A row of exposed phenylalanines, bordered by charged side chains, poses a double problem: a binder has to cover the greasy rings while accommodating the charges beside them. Here that surface is the β-sheet of a cold-shock DNA-binding domain protein from Anaerococcus, and its partner is a 94-residue minibinder.

Target sequence: MKMEGKVKFFDNKKGFGFIESESGDYFFHYSEIISDKVYKTIENGARVEFDVKDFGRGDTAFNVKKRS

Starting binder: MREFNVEVEVEEKESIDPNLIIFTADVLIDGKPYTLALFLDKNTDTITIYAIEGPPVLLKVEYNVPIGGKTLELAEEYAEKAIEEFLKVLEEEQ

The two are predicted to dock like this:
């Protein structure tokens, strides 16, 4: 299921961030960022689309792609 | 309750929302590293804390508390409270 949100923050040193959406906050690891660059990063406040998979202990975002 | 060796270091992070103060905490529990993400929301007087071991979020807790000044002290206090809850989770899963 494709979701939309805004990057709440991304920590470049630790390689994780959170996305703010209508359905709540979603954690993401830098490895889920869809980018052609060697260093996968995304700016705070970026509008993104992402996939959701729930493990029962919180919501995690996958395939995080910045919207144009 | 089992005894754990706990070390904590809290750091403030940049936030794009002036009413949302963000901290992360490096936490060592018996030598194993975890991270807390702490969101202090001045609009709702709520502290939300996520405990993270790499990709999966292991715990989410929320506290309702007035958020004024001295946000670092508040983050340190509530990181300790969240760690106590997290230790209970770790203890139950063992």

All structures and outcomes here come from computation, and none has been measured in an experiment. Each candidate makes substitutions in the current lead, the best binder so far, beginning with the starting design.

## Candidate 1

Binder loop residue Glu14 grazes target Phe9 and Asn44, while Pro55, in another loop, grazes target Phe27. What does E14V/P55Q do?

Prediction: Computed binding goes down, and the starting design stays. The model cannot place the candidate reliably. Since both original contacts are light, altered loop shape may be the cause, but neither substitution can be singled out.

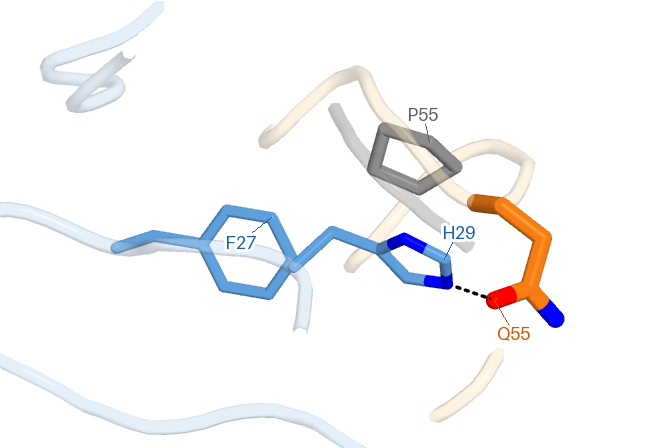
P55Q, with the old side chain in gray, the new one in orange, and target Phe27 and His29 in blue. Only one of the repeated predictions is pictured each time, with dashes for its possible hydrogen bonds; only those that persist from model to model count as bonds in the text.

## Candidate 2

In the binder, Ile16 rests on target Asn44, Thr35 lies against target Lys14 and Phe16, and its strand neighbour Tyr34 has no lasting contact. How does I16A/Y34F/T35V fare?

Prediction: It is about level by the score and is not kept. Ala16 and Val35 retain the same partners, and Phe34 stays out of the interface. Valine resembles threonine in shape, which may explain why position 35 accepts it.

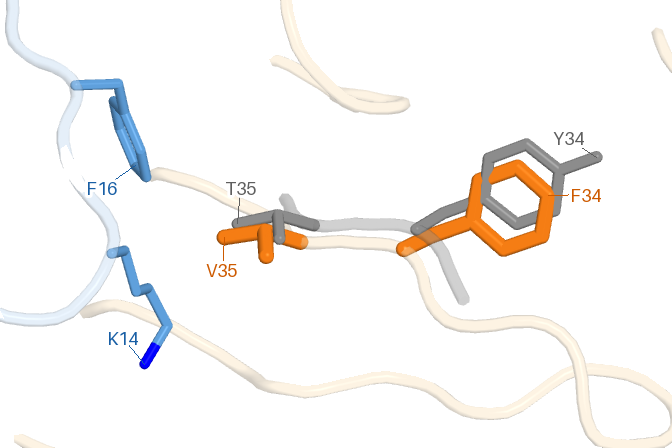
T35V and Y34F, shown with target Lys14 and Phe16.

## Candidate 3

Thr24, on the binder's second strand, sits against target Phe9. What follows from T24R?

Prediction: The candidate is far less likely to bind, by the model, and is dropped. No dependable complex emerges. Arginine is probably too long for this spot, and its positive charge may also be unwelcome near target Lys14.

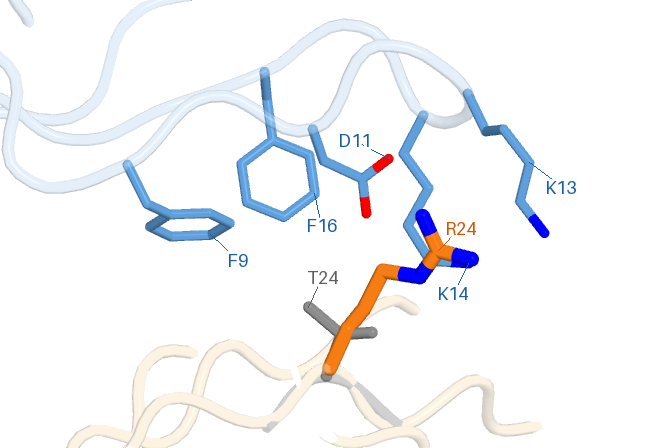
T24R overlaid on the current lead's pose, with target Phe9, Asp11, Lys13, Lys14 and Phe16.

## Candidate 4

What happens with I16A/P55K, which replaces the binder isoleucine lying on target Asn44 and the proline brushing target Phe27?

Prediction: Computed binding is essentially unchanged, so the current lead stays. Ala16 has no persistent contact this time, and Lys55 only skims target Phe27 and His29. Neither original side chain seems to contribute much at this stage.

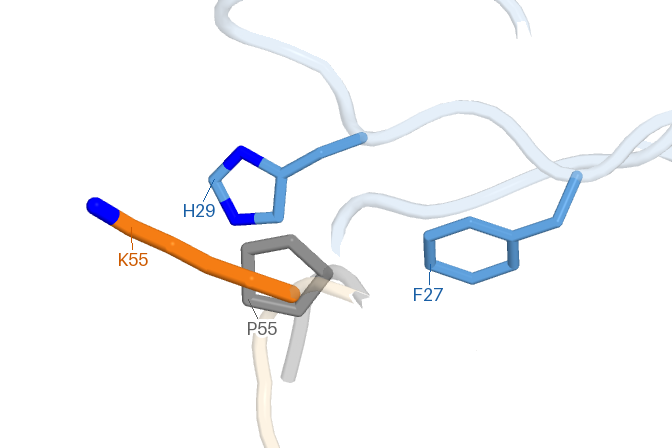
P55K beside target Phe27 and His29.

## Candidate 5

Phe39, on the binder's third strand, nestles against target Lys8, Phe9 and Phe18, while Pro55 just reaches target Phe27. How does F39M/P55F compare?

Prediction: It is inferior by the score and is set aside, with its placement on the target uncertain. Flexible methionine may be a poor replacement for a flat ring among other rings, although the change at position 55 could share the blame.

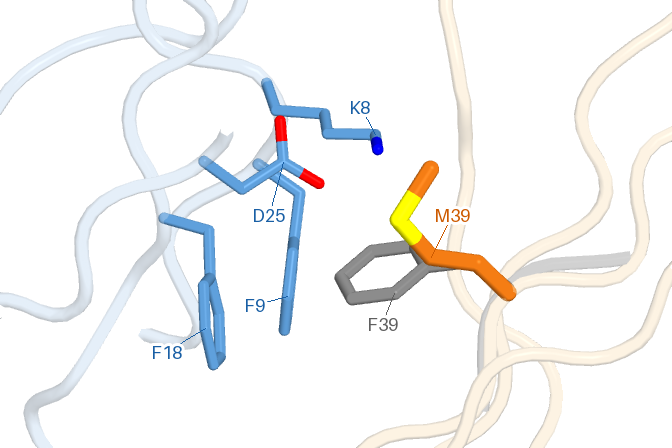
F39M overlaid on the current lead's pose, with target Lys8, Phe9, Phe18 and Asp25.

## Candidate 6

Like Phe39, binder Tyr50 touches target Phe18, and from the fourth strand it also hydrogen-bonds to target Asp25. Glu93, in the binder's helix, has no regular partner on the target. What comes of F39P/Y50F/E93M?

Prediction: By the model, this candidate is less likely to bind, and it is discarded. Its contacts cannot be read reliably. Proline removes an aromatic ring and tends to disrupt strands, while Phe50 lacks the hydroxyl for the hydrogen bond, so either could be responsible.

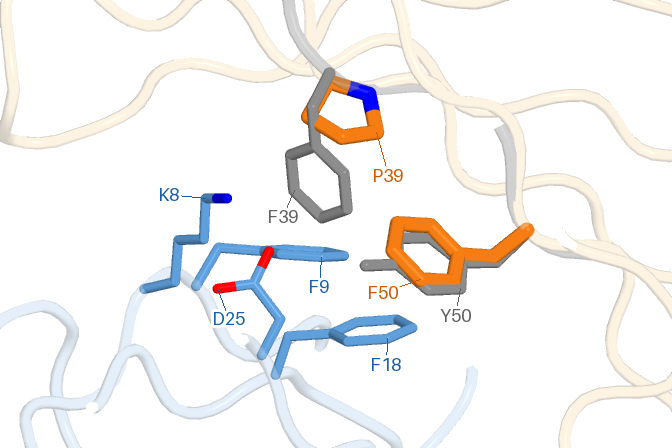
F39P and Y50F overlaid on the current lead's pose, with target Lys8, Phe9, Phe18 and Asp25.

## Candidate 7

F39W/P55M enlarges the binder ring that meets target Lys8, Phe9 and Phe18, and replaces the proline at the edge of target Phe27. What is the effect?

Prediction: Computed binding goes down sharply, and the starting design remains the current lead. The model settles on no clear arrangement. Tryptophan may be too bulky for the space phenylalanine fills, though its effect is not separated from that of Met55.

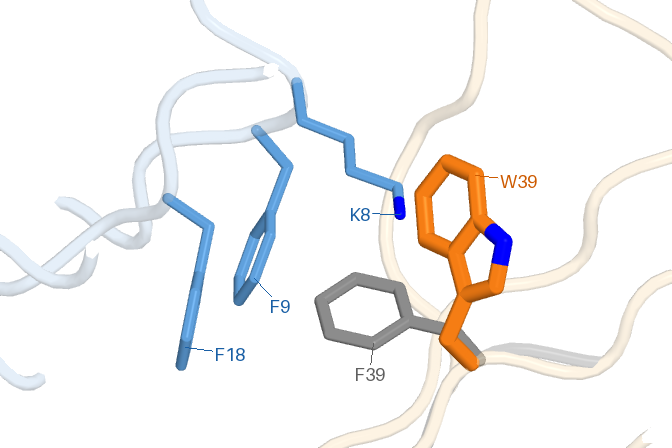
F39W overlaid on the current lead's pose, with target Lys8, Phe9 and Phe18.

## Candidate 8

Pro56, at the start of the binder's fifth strand, makes no sustained contact with the target. What does P56F do?

Prediction: The candidate is far superior by the score and becomes the current lead. Phe56 touches target Phe27 only lightly, but neighbouring binder Pro55 now rests on target His29. The ring's own contact hardly explains so large a gain. Replacing one of two consecutive prolines may let this segment settle closer to the target.

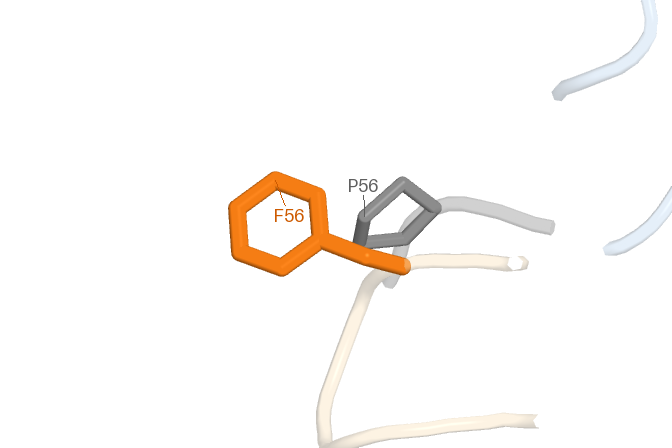
P56F, with no target residue near enough to be drawn.

## Candidate 9

In the current lead, loop residue Lys13 lies on target Phe9 and forms a salt bridge with target Asp11. Binder Glu53 has no stable contact, and Pro55 meets target His29. Where does K13Q/E53D/P55K land?

Prediction: It is about as likely to bind, by the model, and is not adopted. Gln13 loses the salt bridge but stays on Phe9, Lys55 stays on His29, and Asp53 remains unengaged. The bridge appears dispensable here, unless the other substitutions offset its loss.

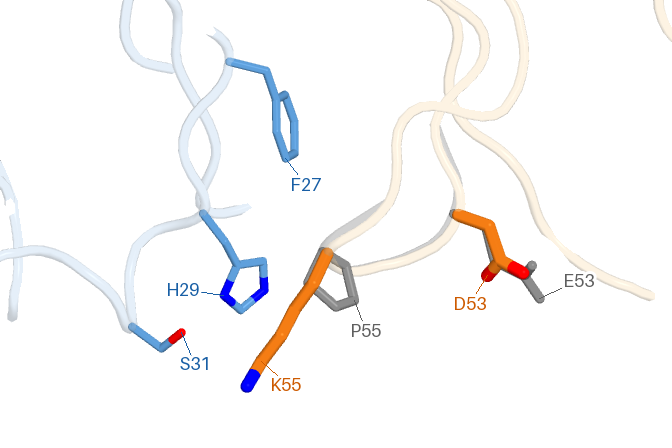
P55K and E53D, shown with target Phe27, His29 and Ser31.

## Candidate 10

What if K13G/I16A trims both binder Lys13, the partner of target Phe9 and Asp11, and binder Ile16, the partner of target Asn44?

Prediction: Computed binding goes down, and the current lead holds. The salt bridge disappears, and only faint contacts with Phe9 and Asn44 survive. Because I16A is tolerated in earlier combinations, glycine is the likelier cause, as it removes a whole side chain and may loosen the loop.

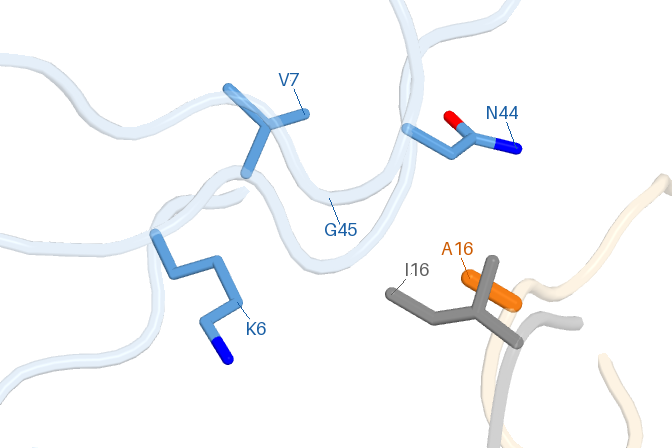
I16A, shown with target Lys6, Val7, Asn44 and Gly45.

## Candidate 11

On the binder's sheet, Ala37 fits against target Phe16 and Phe18, and Val57 against target Phe27. Binder Pro55 leans on target His29. How does A37F/P55G/V57E perform?

Prediction: Far inferior by the score, it yields no trustworthy complex and is dropped. Phe37 may crowd the target's rings, Glu57 would put a charge against a nonpolar surface, and Gly55 could slacken the loop. Their effects cannot be told apart.

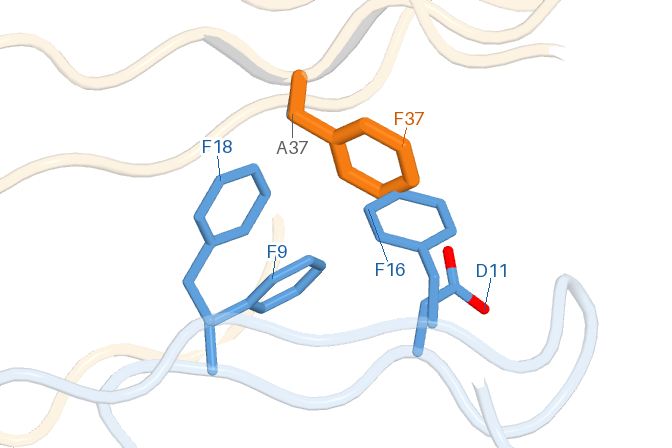
A37F overlaid on the current lead's pose, with target Phe9, Asp11, Phe16 and Phe18.

## Candidate 12

Binder Thr35 now contacts target Phe16, Pro55 contacts target His29, and Leu58, on the fifth strand, has no consistent target partner. What results from T35D/P55K/L58W?

Prediction: Computed binding goes up, and all three substitutions enter the current lead. Asp35 lies against target Phe16 and Lys14 and forms a salt bridge with the lysine. Lys55 keeps the His29 contact and hydrogen-bonds to target Ser31, while Trp58 stays off the target. The new charge pair is a plausible source of the gain, since earlier candidates with P55K show none, but it is not tested alone.

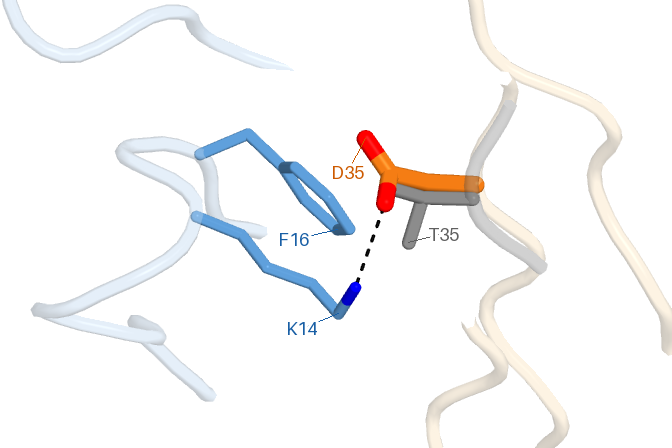
T35D beside target Lys14 and Phe16.

## Candidate 13

Binder Lys13 still engages target Phe9 and Asp11, and Glu14 skims target Phe9 and Asn44. What does K13Y/E14A bring?

Prediction: The model finds it less likely to bind, so it is not kept. Tyr13 spreads over target Phe9, Phe10 and Asp11 and hydrogen-bonds to the Phe10 backbone, while Ala14 grazes only Asn44. The added contacts do not account for the decline. Losing the salt bridge together with the glutamate may outweigh them.

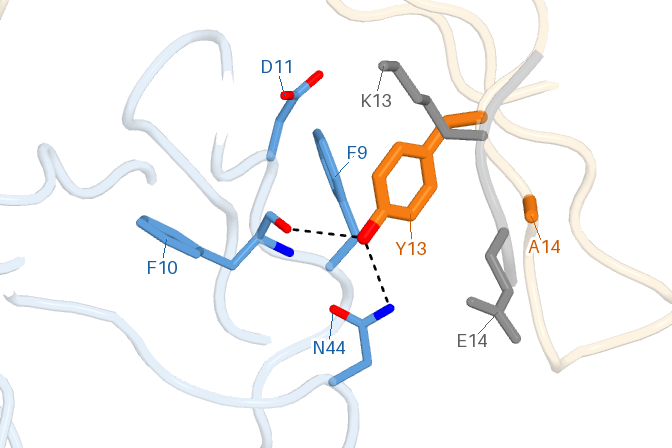
K13Y and E14A, shown with target Phe9, Phe10, Asp11 and Asn44.

## Candidate 14

Binder Lys55 rests on target His29 and hydrogen-bonds to target Ser31. How does the design respond to K55S?

Prediction: Computed binding holds roughly steady, and the current lead keeps its lysine. Ser55 still meets His29 but lacks the bond to Ser31, which suggests that this bond is worth little.

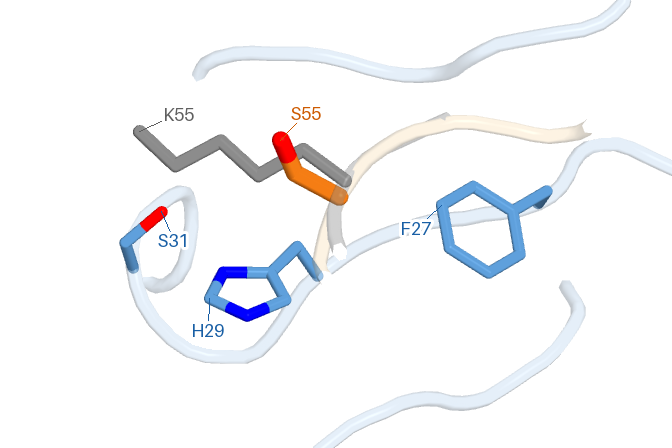
K55S, shown with target Phe27, His29 and Ser31.

## Candidate 15

On the binder's fifth strand, Val57 lies on target Phe27, and Trp58 has no lasting contact. What is the outcome of V57L/W58R?

Prediction: It is superior by the score, and both substitutions carry forward. Leu57 sits on the same ring, Arg58 finds no regular partner, and binder Lys55 loses its bond to target Ser31. The longer leucine may cover Phe27 more fully, but the contacts show no clear cause, and Arg58 could act indirectly.

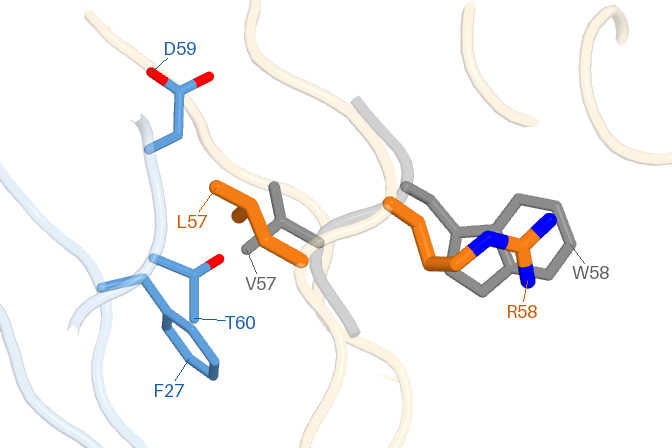
V57L and W58R, shown with target Phe27, Asp59 and Thr60.

## Candidate 16

Along the binder's second strand, Leu20 presses on target Lys8, Ile22 presses on target Phe9, and Ala25 brushes target Lys14. How does L20Q/I22M/A25W turn out?

Prediction: Computed binding goes down steeply, and the candidate is discarded. Gln20 only just reaches target Lys8 and Glu20, Met22 stays on Phe9, and Trp25 still merely brushes Lys14. Elsewhere, binder Ile16 picks up target Lys6, but binder Thr24 leaves target Phe9 and binder Ile52 leaves target Phe18. Such scattered changes suggest that the sheet has shifted on the aromatic patch.

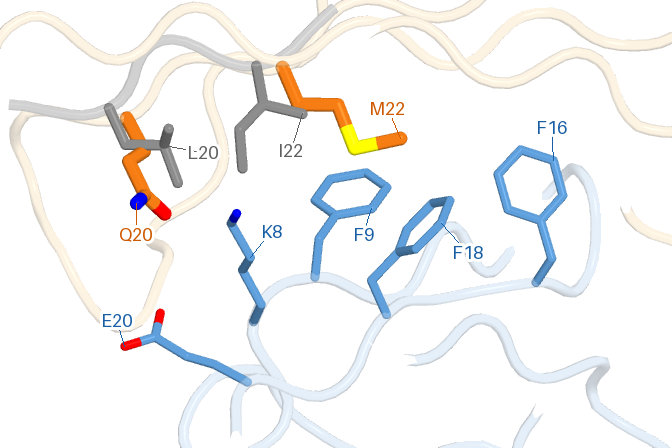
I22M and L20Q, shown with target Lys8, Phe9, Phe16, Phe18 and Glu20.

## Candidate 17

Binder Lys13 pairs with target Asp11 and touches Phe9, binder Asp35 pairs with target Lys14 and touches Phe16, and binder Leu57 covers target Phe27. What does K13E/D35T/L57V do?

Prediction: It is inferior by the score, leaving the current lead in place. Glu13 puts a negative charge next to that of Asp11, Thr35 keeps Phe16 but loses Lys14, and Val57 stays on Phe27. Lost salt bridges and added repulsion probably contribute, as may the shorter side chain at position 57.

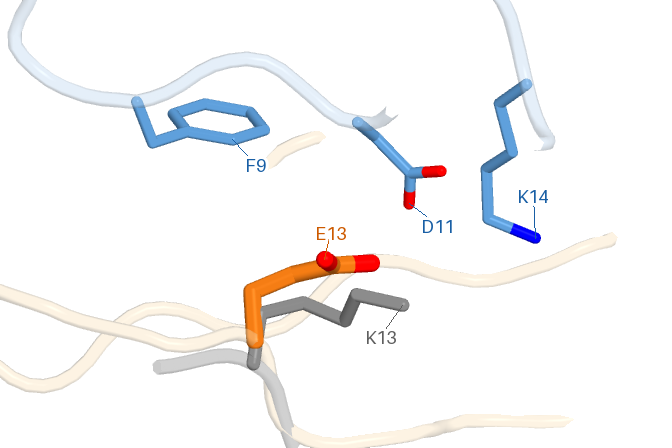
K13E, shown with target Phe9, Asp11 and Lys14.

## What does this target want from a binder?

The best design overall is candidate 15, which differs from the start by T35D/P55K/P56F/V57L/L58R. By the model, it is far more likely to bind than the starting design, and its interface is predicted with confidence.

Final binder: MREFNVEVEVEEKESIDPNLIIFTADVLIDGKPYDLALFLDKNTDTITIYAIEGKFLRLKVEYNVPIGGKTLELAEEYAEKAIEEFLKVLEEEQ

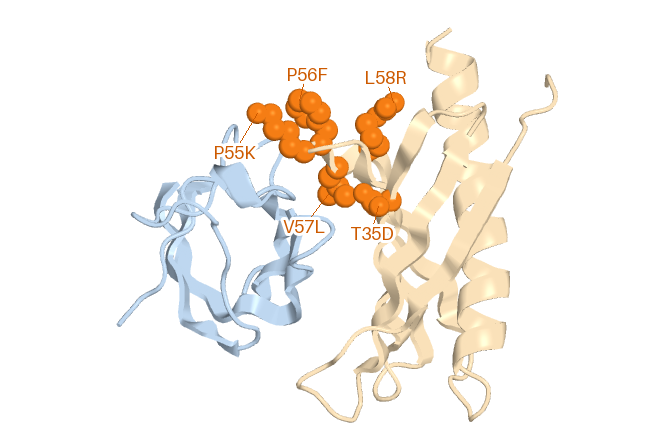
The final complex, with the target in pale blue, the binder in pale orange, and side chains that differ from the start as orange spheres.

The predictions favor a largely nonpolar sheet laid over the target's phenylalanines. Binder Ile22, Thr24 and Phe39 cover target Phe9, binder Ala37, Phe39, Tyr50 and Ile52 share the patch formed by target Phe16 and Phe18, and binder Ile52 and Leu57 meet target Phe27. The preferred pattern is small side chains at 24 and 37, phenylalanine at 39, and aliphatic ones at 20, 22 and 57, though most of this evidence comes from combined substitutions.

At the rim, they favor complementary charges: binder Asp26 and Asp35 toward target Lys14, and binder Lys13 toward target Asp11, where a glutamine that still reaches Phe9 also seems acceptable. Phenylalanine in place of proline at binder position 56 gives the clearest single gain, while position 55 can meet target His29 as proline, lysine or serine.

They disfavor arginine at binder position 24, along with combinations that put bulky rings at 25 or 37, replace Phe39, make 20 or 57 polar, or place glycine, tyrosine or glutamate at 13.